# Designing a minibinder for ribonuclease VapC

A proline sits in a loop just beyond a helix on the bacterial ribonuclease VapC, with a histidine on one side, a glycine on the other and several acidic residues nearby. This surface is the target for a helical minibinder of 93 residues.

Target sequence: MKHLLDTHVAVWWLTDDRRLTRAHARVLERAERSGTPVGLSAISLWEIAKLVERRRIELDQTIDESLAELEAHPGFAVLPLSARIAVESTRLGARFPSDPVDQIIAATARCHALTLLTVDERIIESGAVAVG

Starting binder: NKRRRNKKALKIFYRIFTFLGNFLRANGSDFSEFSKQFRKLRKLFLKRFGDDEELERIKELLDEIDAEPKNKDIEEIIKLLEELLEAIKELIQ

This is the structural model for those sequences.
């Protein structure tokens, strides 16, 4: 396992959304062909549920059904929050964005030594986590 | 549109079963983990598409793979997965 997805990249890949960059698509296709799962923070499951609740994304089935499929998807390894990740999320530096979800995702990537797939320029420019 | 939604959902499952085949080829000794994952994914597929008569061949292949993991070697399961993928691909295109 070499990569962690931010929530939007994961949603774009799962829904075949055109917003997924060609560079990220190639990384994900290589992992798929090798039978290597990609990481997803458990906080991203919560974030997806909130986006659906707030009508920011639409699903073709219930959120319960969609998250059950995601947790069963063998291409994803869902990584839980831990005490180590919680502490690390407070140590990302002053330039890292204040969003708690982004902080937990970046700390998860650090603690597991994973490259984060994101398009968020603030995360990329922070230098706090390896980005792809 | 229900037909467009079905094709998108079928593409998701096509990728899932492609991943399982690649996992099995790379980790052939871990047959019990494959069987556990496959059974769960079969249930999710049937829940999503269970009443659709166009999917009868796919449902038969899912049942055959689920029923035979103890009685077949890895090459036989890979053959059935390839048949499953081809059947799904015909409906996506």
């Amino acid at each position: 396992m070499k990569h962690l997805l931010d929530t939007h990249v994961a949603v774009w890949w799962l829904t075949d959304d055109r917003r997924l960059t060609r560079a990220h698509a190639r990384v994900l296709e290589r992992a798929e062909r090798s039978g290597t799962p990609v990481g997803l923070s458990a906080i991203s499951l919560w974030e997806i549920a909130k986006l659906v609740e707030r009508r920011r994304i639409e699903l073709d089935q219930t959120i319960d059904e969609s998250l059950a499929e995601l947790e069963a998807h063998p291409g994803f390894a869902v990584l839980p929050l831990s005490a180590r990740i919680a502490v690390e999320s407070t140590r990302l530096g002053a330039r890292f964005p204040s969003d708690p979800v982004d902080q937990i995702i970046a700390a998860t990537a650090r603690c597991h030594a994973l490259t984060l797939l994101t398009v968020d320029e603030r995360i990329i420019e922070s230098g706090a986590v390896a980005v792809g | 549109n229900k037909r467009r939604r079905n094709k998108k959902a079928l593409k998701i499952f096509y990728r899932i079963f492609t991943f399982l085949g690649n996992f099995l080829r790379a980790n052939g000794s871990d047959f019990s983990e494959f069987s556990k994952q496959f059974r769960k994914l079969r249930k999710l597929f049937l829940k999503r598409f269970g009443d659709d008569e166009e999917l009868e061949r796919i449902k038969e292949l899912l049942d055959e793979i689920d029923a035979e993991p103890k009685n077949k070697d890895i090459e036989e399961i890979i053959k059935l997965l390839e048949e499953l993928l081809e059947a799904i691909k015909e409906l996506i295109q």

All structures and shifts in binding described here are computed predictions, not measurements. Each trial makes changes to the incumbent, the best design so far. Changes always refer to binder residues, and their partners are marked as the target's.

## Trial 1

Problem: N22 in helix 1 hydrogen-bonds to the backbone of target E32 and rests against target R33. R48 in helix 2 forms salt bridges with target D60 and E69 and touches target Q61. What does N22Y+R48V do?

Solution: It is expected to hurt badly, and the starting design stays. No reliable bound arrangement emerges. Valine cannot form salt bridges and tyrosine may not reproduce the backbone bond, so either change could be responsible.

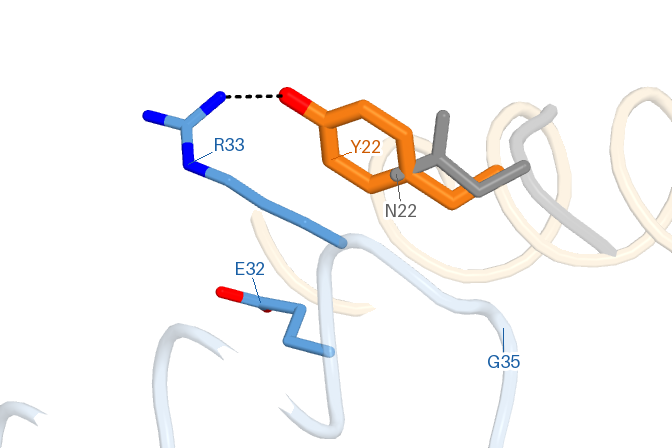
N22Y is shown near target E32, R33 and G35, with the old side chain gray, the new one orange and target residues blue. These views use one predicted model apiece and draw its polar contacts as dashes; a bond that most other predictions lack is treated as absent in the text.

## Trial 2

Problem: F19 in helix 1 lies against target E32, G35, T36, P37, P74 and G75. The binder's D73, in a loop, and E75, in helix 4, make no lasting contact. How does F19I+D73N+E75P fare?

Solution: It severely underperforms in silico and is dropped. The binder cannot be placed with confidence. Proline may disturb helix 4, and isoleucine offers less surface than phenylalanine, but this trial isolates none of the changes.

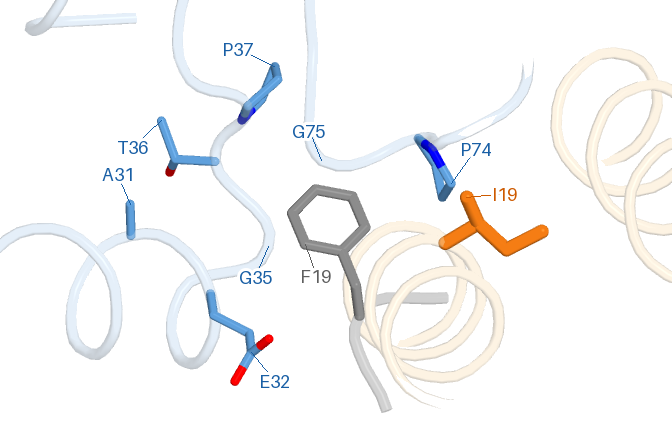
F19I is overlaid on the earlier design's pose, among target A31, E32, G35, T36, P37, P74 and G75.

## Trial 3

Problem: In helix 1, R5 leans on target D60 and L20 on target P74. What follows from R5H+L20V?

Solution: Predicted binding is about the same, so the incumbent remains. Both shorter side chains only graze their partners, suggesting that neither contact needs to be snug.

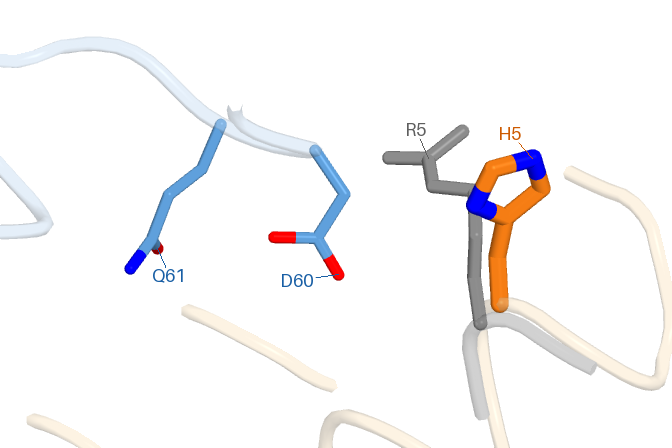
R5H is shown beside target D60 and Q61.

## Trial 4

Problem: F23 in helix 1 only brushes target G35. What is the effect of F23A?

Solution: The change is expected to help and is carried forward. Alanine makes similarly faint contact with target G35, so the contacts do not explain the gain. Perhaps a small side chain sits more easily beside this target loop.

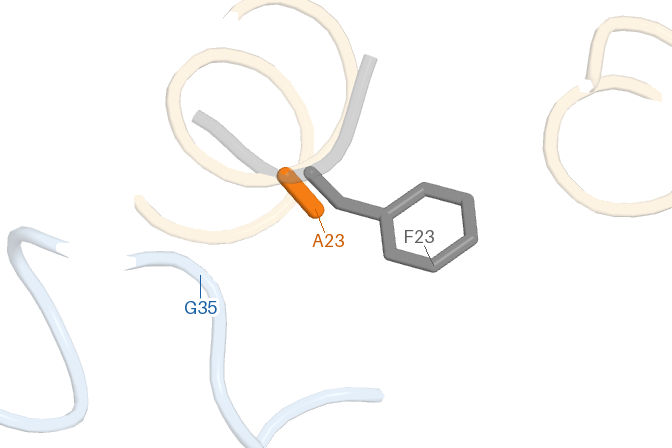
F23A is shown next to target G35.

## Trial 5

Problem: F13 packs against target E69, while N27, also in helix 1, has no steady partner. How does F13Y+N27H compare with the incumbent?

Solution: It outperforms the incumbent in silico, and both changes are kept. Y13 retains the packing and adds a hydrogen bond to target E69, while H27 lightly touches target S34 and G35. Elsewhere, binder F19 reaches target A31, binder Q37 bonds to the backbone of target A72, and binder L41 loses target P74. Offering a hydroxyl to a carboxylate is a plausible source of the gain, though N27H may contribute.

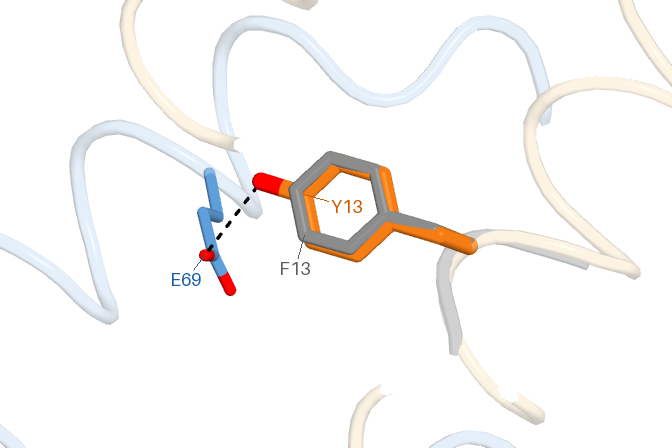
F13Y is shown with target E69.

## Trial 6

Problem: K8 in helix 1 has no regular contact with the target. Does K8R matter?

Solution: It is expected to be neutral and is not adopted. Arginine keeps the positive charge and likewise finds no partner, which probably explains the tie.

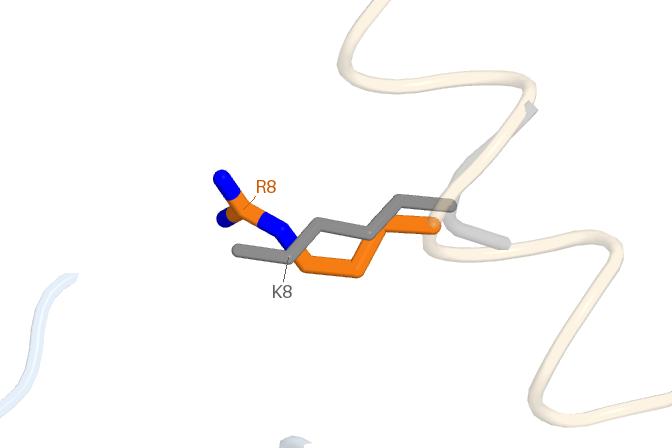
K8R is shown with no target residue near enough to draw.

## Trial 7

Problem: K40 in helix 2 rests on target A72, while binder K8 is unengaged. What happens with K8R+K40A?

Solution: The variant draws level in silico, leaving the incumbent in place. R8 skims target T15, and A40 no longer reaches the target. The lysine's contact with target A72 appears dispensable.

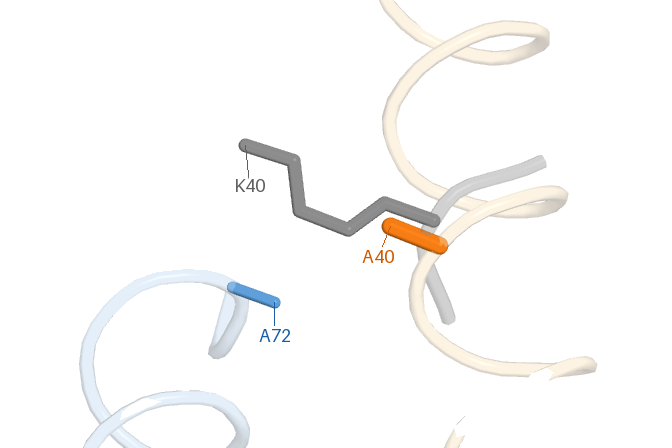
K40A is shown near target A72.

## Trial 8

Problem: E53 lies in a binder loop and makes no sustained target contact. What does E53P bring?

Solution: It is expected neither to help nor to hurt, and is set aside. Proline also stays clear of the target, and the loop presumably accommodates its restricted backbone.

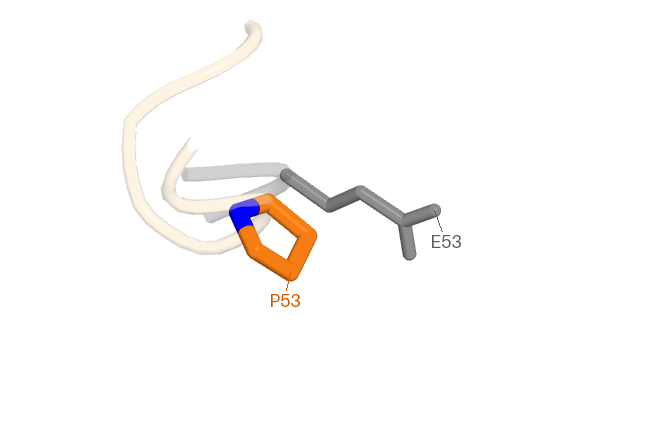
E53P is shown with no target residue within drawing range.

## Trial 9

Problem: Binder R5 touches target D60. Q37 in helix 2 hydrogen-bonds to the backbone of target A72 and lies against target P74. How does R5N+Q37W perform?

Solution: It underperforms in silico and is discarded. W37 still meets target P74 but loses the hydrogen bond, N5 scarcely reaches target D60, and binder F19 parts from target A31. The lost bond or tryptophan's bulk may be the cost, although R5N could share the blame.

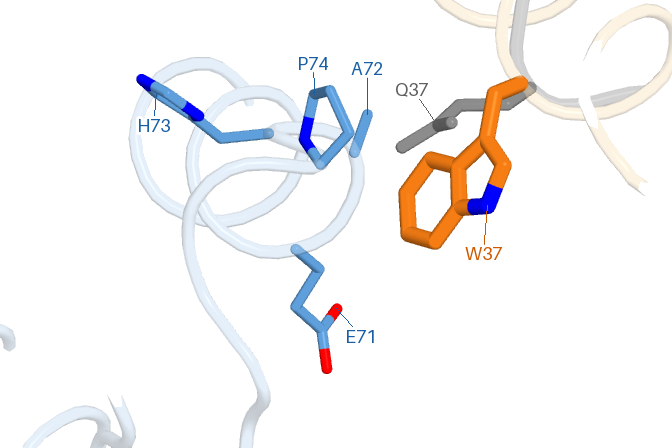
Q37W is shown alongside target E71, A72, H73 and P74.

## Trial 10

Problem: Binder H27 grazes target S34 and G35, and K47 in helix 2 packs against target E65 in a salt bridge. What comes of H27Q+K47Y?

Solution: The pair is expected to hurt, so the incumbent stands. Q27 has no lasting contact. Y47 packs against target E65 and hydrogen-bonds to it, but a neutral hydroxyl may be a poor substitute for a positive charge. The two effects cannot be separated.

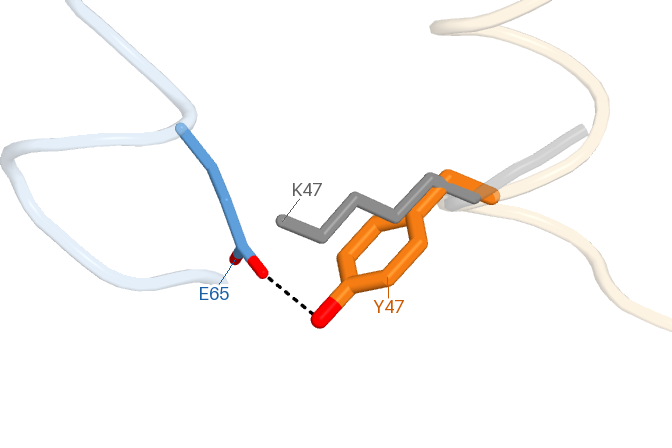
K47Y is shown with target E65.

## Trial 11

Problem: Binder R5 contacts target D60, and binder K40 contacts target A72. Binder R48 makes salt bridges with target D60 and E69 and packs against target Q61 and E69. Where does R5M+K40H+R48L land?

Solution: It underperforms by a wide margin in silico and is rejected. H40 still touches target A72, M5 has no steady partner, and L48 keeps only target Q61. Binder R15 also loses its bond to the backbone of target W13, while binder F19 and A23 lose packing against target A31 and G35, respectively. Removing two arginines from an acidic patch is the likeliest cause. Since R5H was tolerated in trial 3, suspicion falls mainly on R48L, without proof.

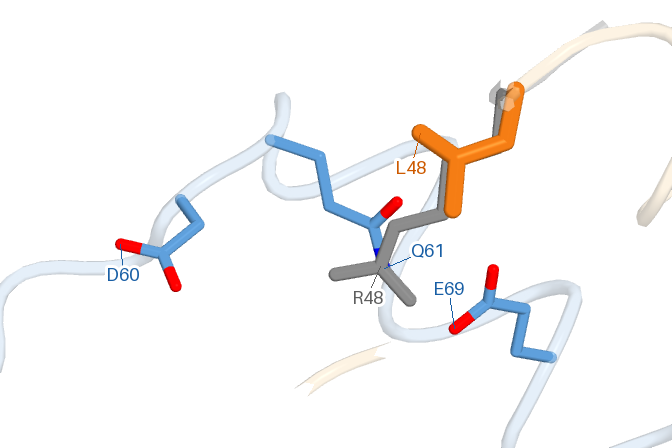
R48L is shown among target D60, Q61 and E69.

## Trial 12

Problem: L41 in helix 2 sits against target A72. What does L41V do?

Solution: It roughly matches the incumbent in silico and is not retained. Valine only brushes target A72 and P74. Binder F19 loses target A31 and E32, and binder Q37 loses its bond to target A72, so these contacts seem to have some slack.

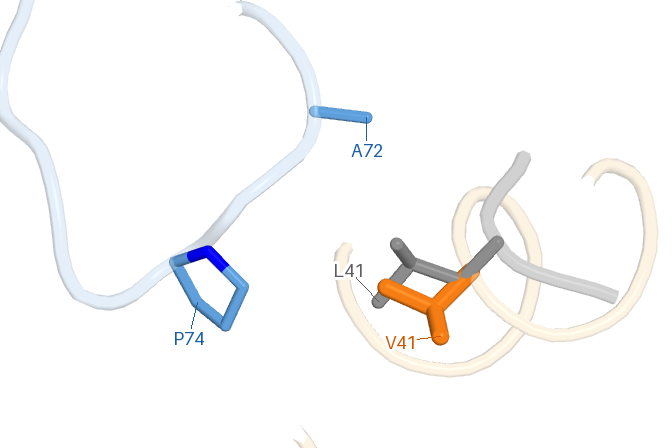
L41V is shown near target A72 and P74.

## Trial 13

Problem: Binder N22 bonds to the backbone of target E32 and touches target R33. Binder A23 now packs against target G35, and binder K47 pairs with target E65. How does N22F+A23W+K47L fare?

Solution: This combination is expected to hurt and is left behind. F22 lies against target E32 and R33 without the hydrogen bond, W23 hardly meets target G35, and L47 loses the salt bridge. Binder L41 gains target P74, but binder F19 loses target A31 and binder Q37 its backbone bond. Greasy side chains probably fail to replace the polar interactions, though no single change is isolated.

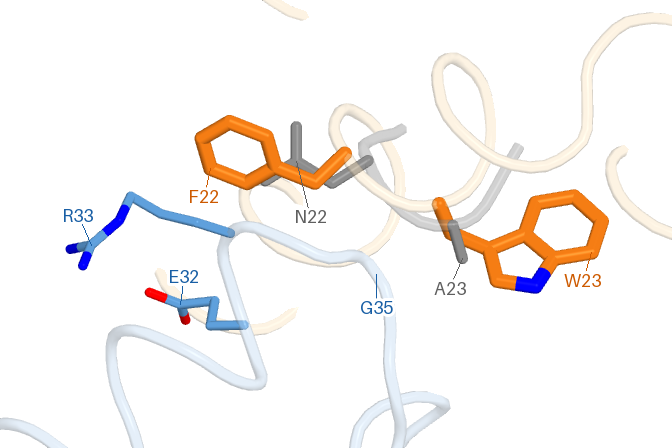
N22F and A23W are shown beside target E32, R33 and G35.

## Trial 14

Problem: A26 in helix 1 makes glancing contact with target S34. What is expected of A26F?

Solution: The result is about even in silico, and alanine stays. F26 packs against target S34, while binder H27 gains a bond to that residue's backbone and contact with target G35. The extra contacts bring no clear predicted benefit, for no evident reason.

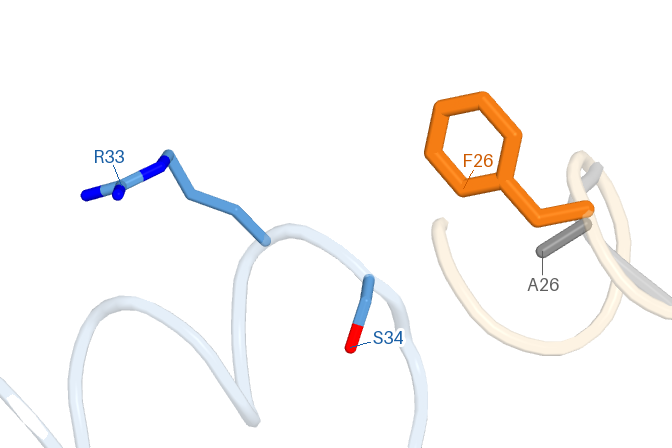
A26F is shown next to target R33 and S34.

## Trial 15

Problem: In helix 1, I16 rests on target H73 and P74, and A26 skims target S34. Binder F19 spans target A31, E32, G35, T36, P37, P74 and G75. What results from I16M+F19I+A26N?

Solution: The variant outperforms the incumbent in silico and replaces it. M16 keeps target H73 and P74, I19 covers just target E32, P74 and G75, and N26 hydrogen-bonds to the backbone of target R33 and S34. Binder R15 gains packing with target E32, binder L41 regains target P74, and binder H27 bonds to the backbone of target S34, while binder Q37 loses its backbone bond.

The new hydrogen bonds or methionine's flexibility may explain the gain, but credit cannot be assigned. F19I also appeared in trial 2, which suggests that its companions or its different surroundings caused that loss.

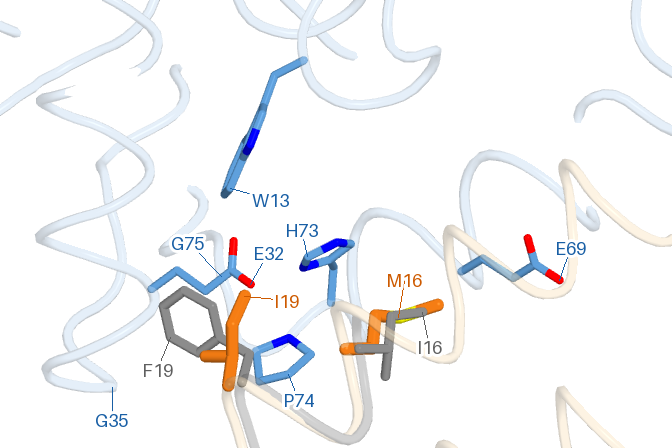
F19I and I16M are shown with target W13, E32, G35, E69, H73, P74 and G75.

## Trial 16

Problem: Binder M16 contacts target H73 and P74. In helix 2, L41 meets target A72 and P74, and L44 meets target A68 and E69. What does M16Q+L41F+L44Y do?

Solution: It is expected to hurt greatly, and the incumbent holds. No dependable pose is found, so any explanation is tentative. Two aromatic rings may crowd the target helix, or glutamine may be too polar beside the target's proline.

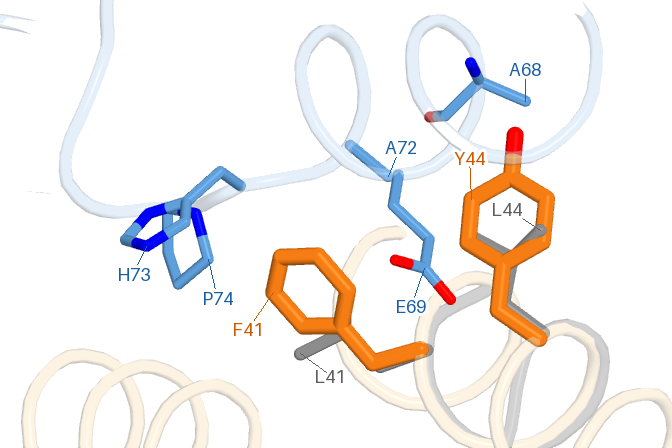
L41F and L44Y are overlaid on the earlier design's pose, near target A68, E69, A72, H73 and P74.

## Trial 17

Problem: R15 in helix 1 bonds to the backbone of target W13, packs against target W13 and E32, and forms salt bridges with target D16 and E32. Its neighbor M16 lies on target H73 and P74. How does R15Q+M16Y compare?

Solution: It underperforms heavily in silico and is not kept. Q15 only grazes target W13, E32 and H73, whereas Y16 retains methionine's partners. Binder H27 loses its bond to target S34, and binder R48 its packing against target E69. Losing the R15 network is the likely cause, though tyrosine's bulk may also shift the binder.

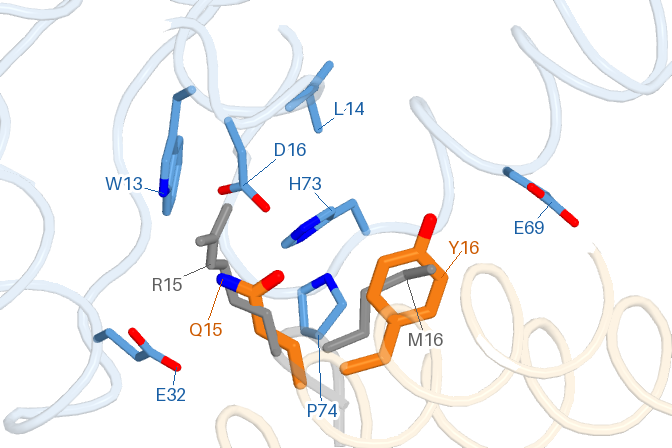
M16Y and R15Q are shown among target W13, L14, D16, E32, E69, H73 and P74.

## The final design and what the target favors

The overall best design comes from trial 15 and carries F13Y+I16M+F19I+F23A+A26N+N27H. It far outperforms the start in silico, and its interface is predicted with confidence.

Final binder: NKRRRNKKALKIYYRMFTILGNALRNHGSDFSEFSKQFRKLRKLFLKRFGDDEELERIKELLDEIDAEPKNKDIEEIIKLLEELLEAIKELIQ

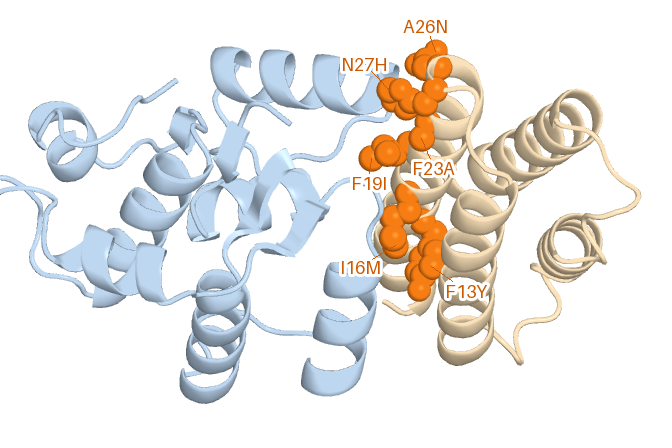
The whole final complex is shown with the target pale blue, the binder pale orange and side chains that differ from the start as orange spheres.

Around target P74, the predictions favor moderately sized nonpolar side chains: binder M16, I19, L20 and L41, with L44 against the adjoining target helix. Valine appears tolerable at binder positions 20 and 41.

Along target E32 to G35, they favor a small residue at binder position 23, the only gain traced to a single change. They also favor side chains that hydrogen-bond to the target backbone, as binder N22, N26 and H27 do.

At the target's acidic residues, they favor positive charges and hydrogen-bond donors. Binder R15 pairs with target D16 and E32, binder R48 with target D60 and E69, binder K47 with target E65, and binder Y13 with target E69.

The predictions argue against removing those charges, placing an aromatic ring at binder position 22, adding bulky rings at binder positions 37, 41 and 44, or putting proline in a helix, although each warning rests on combined changes.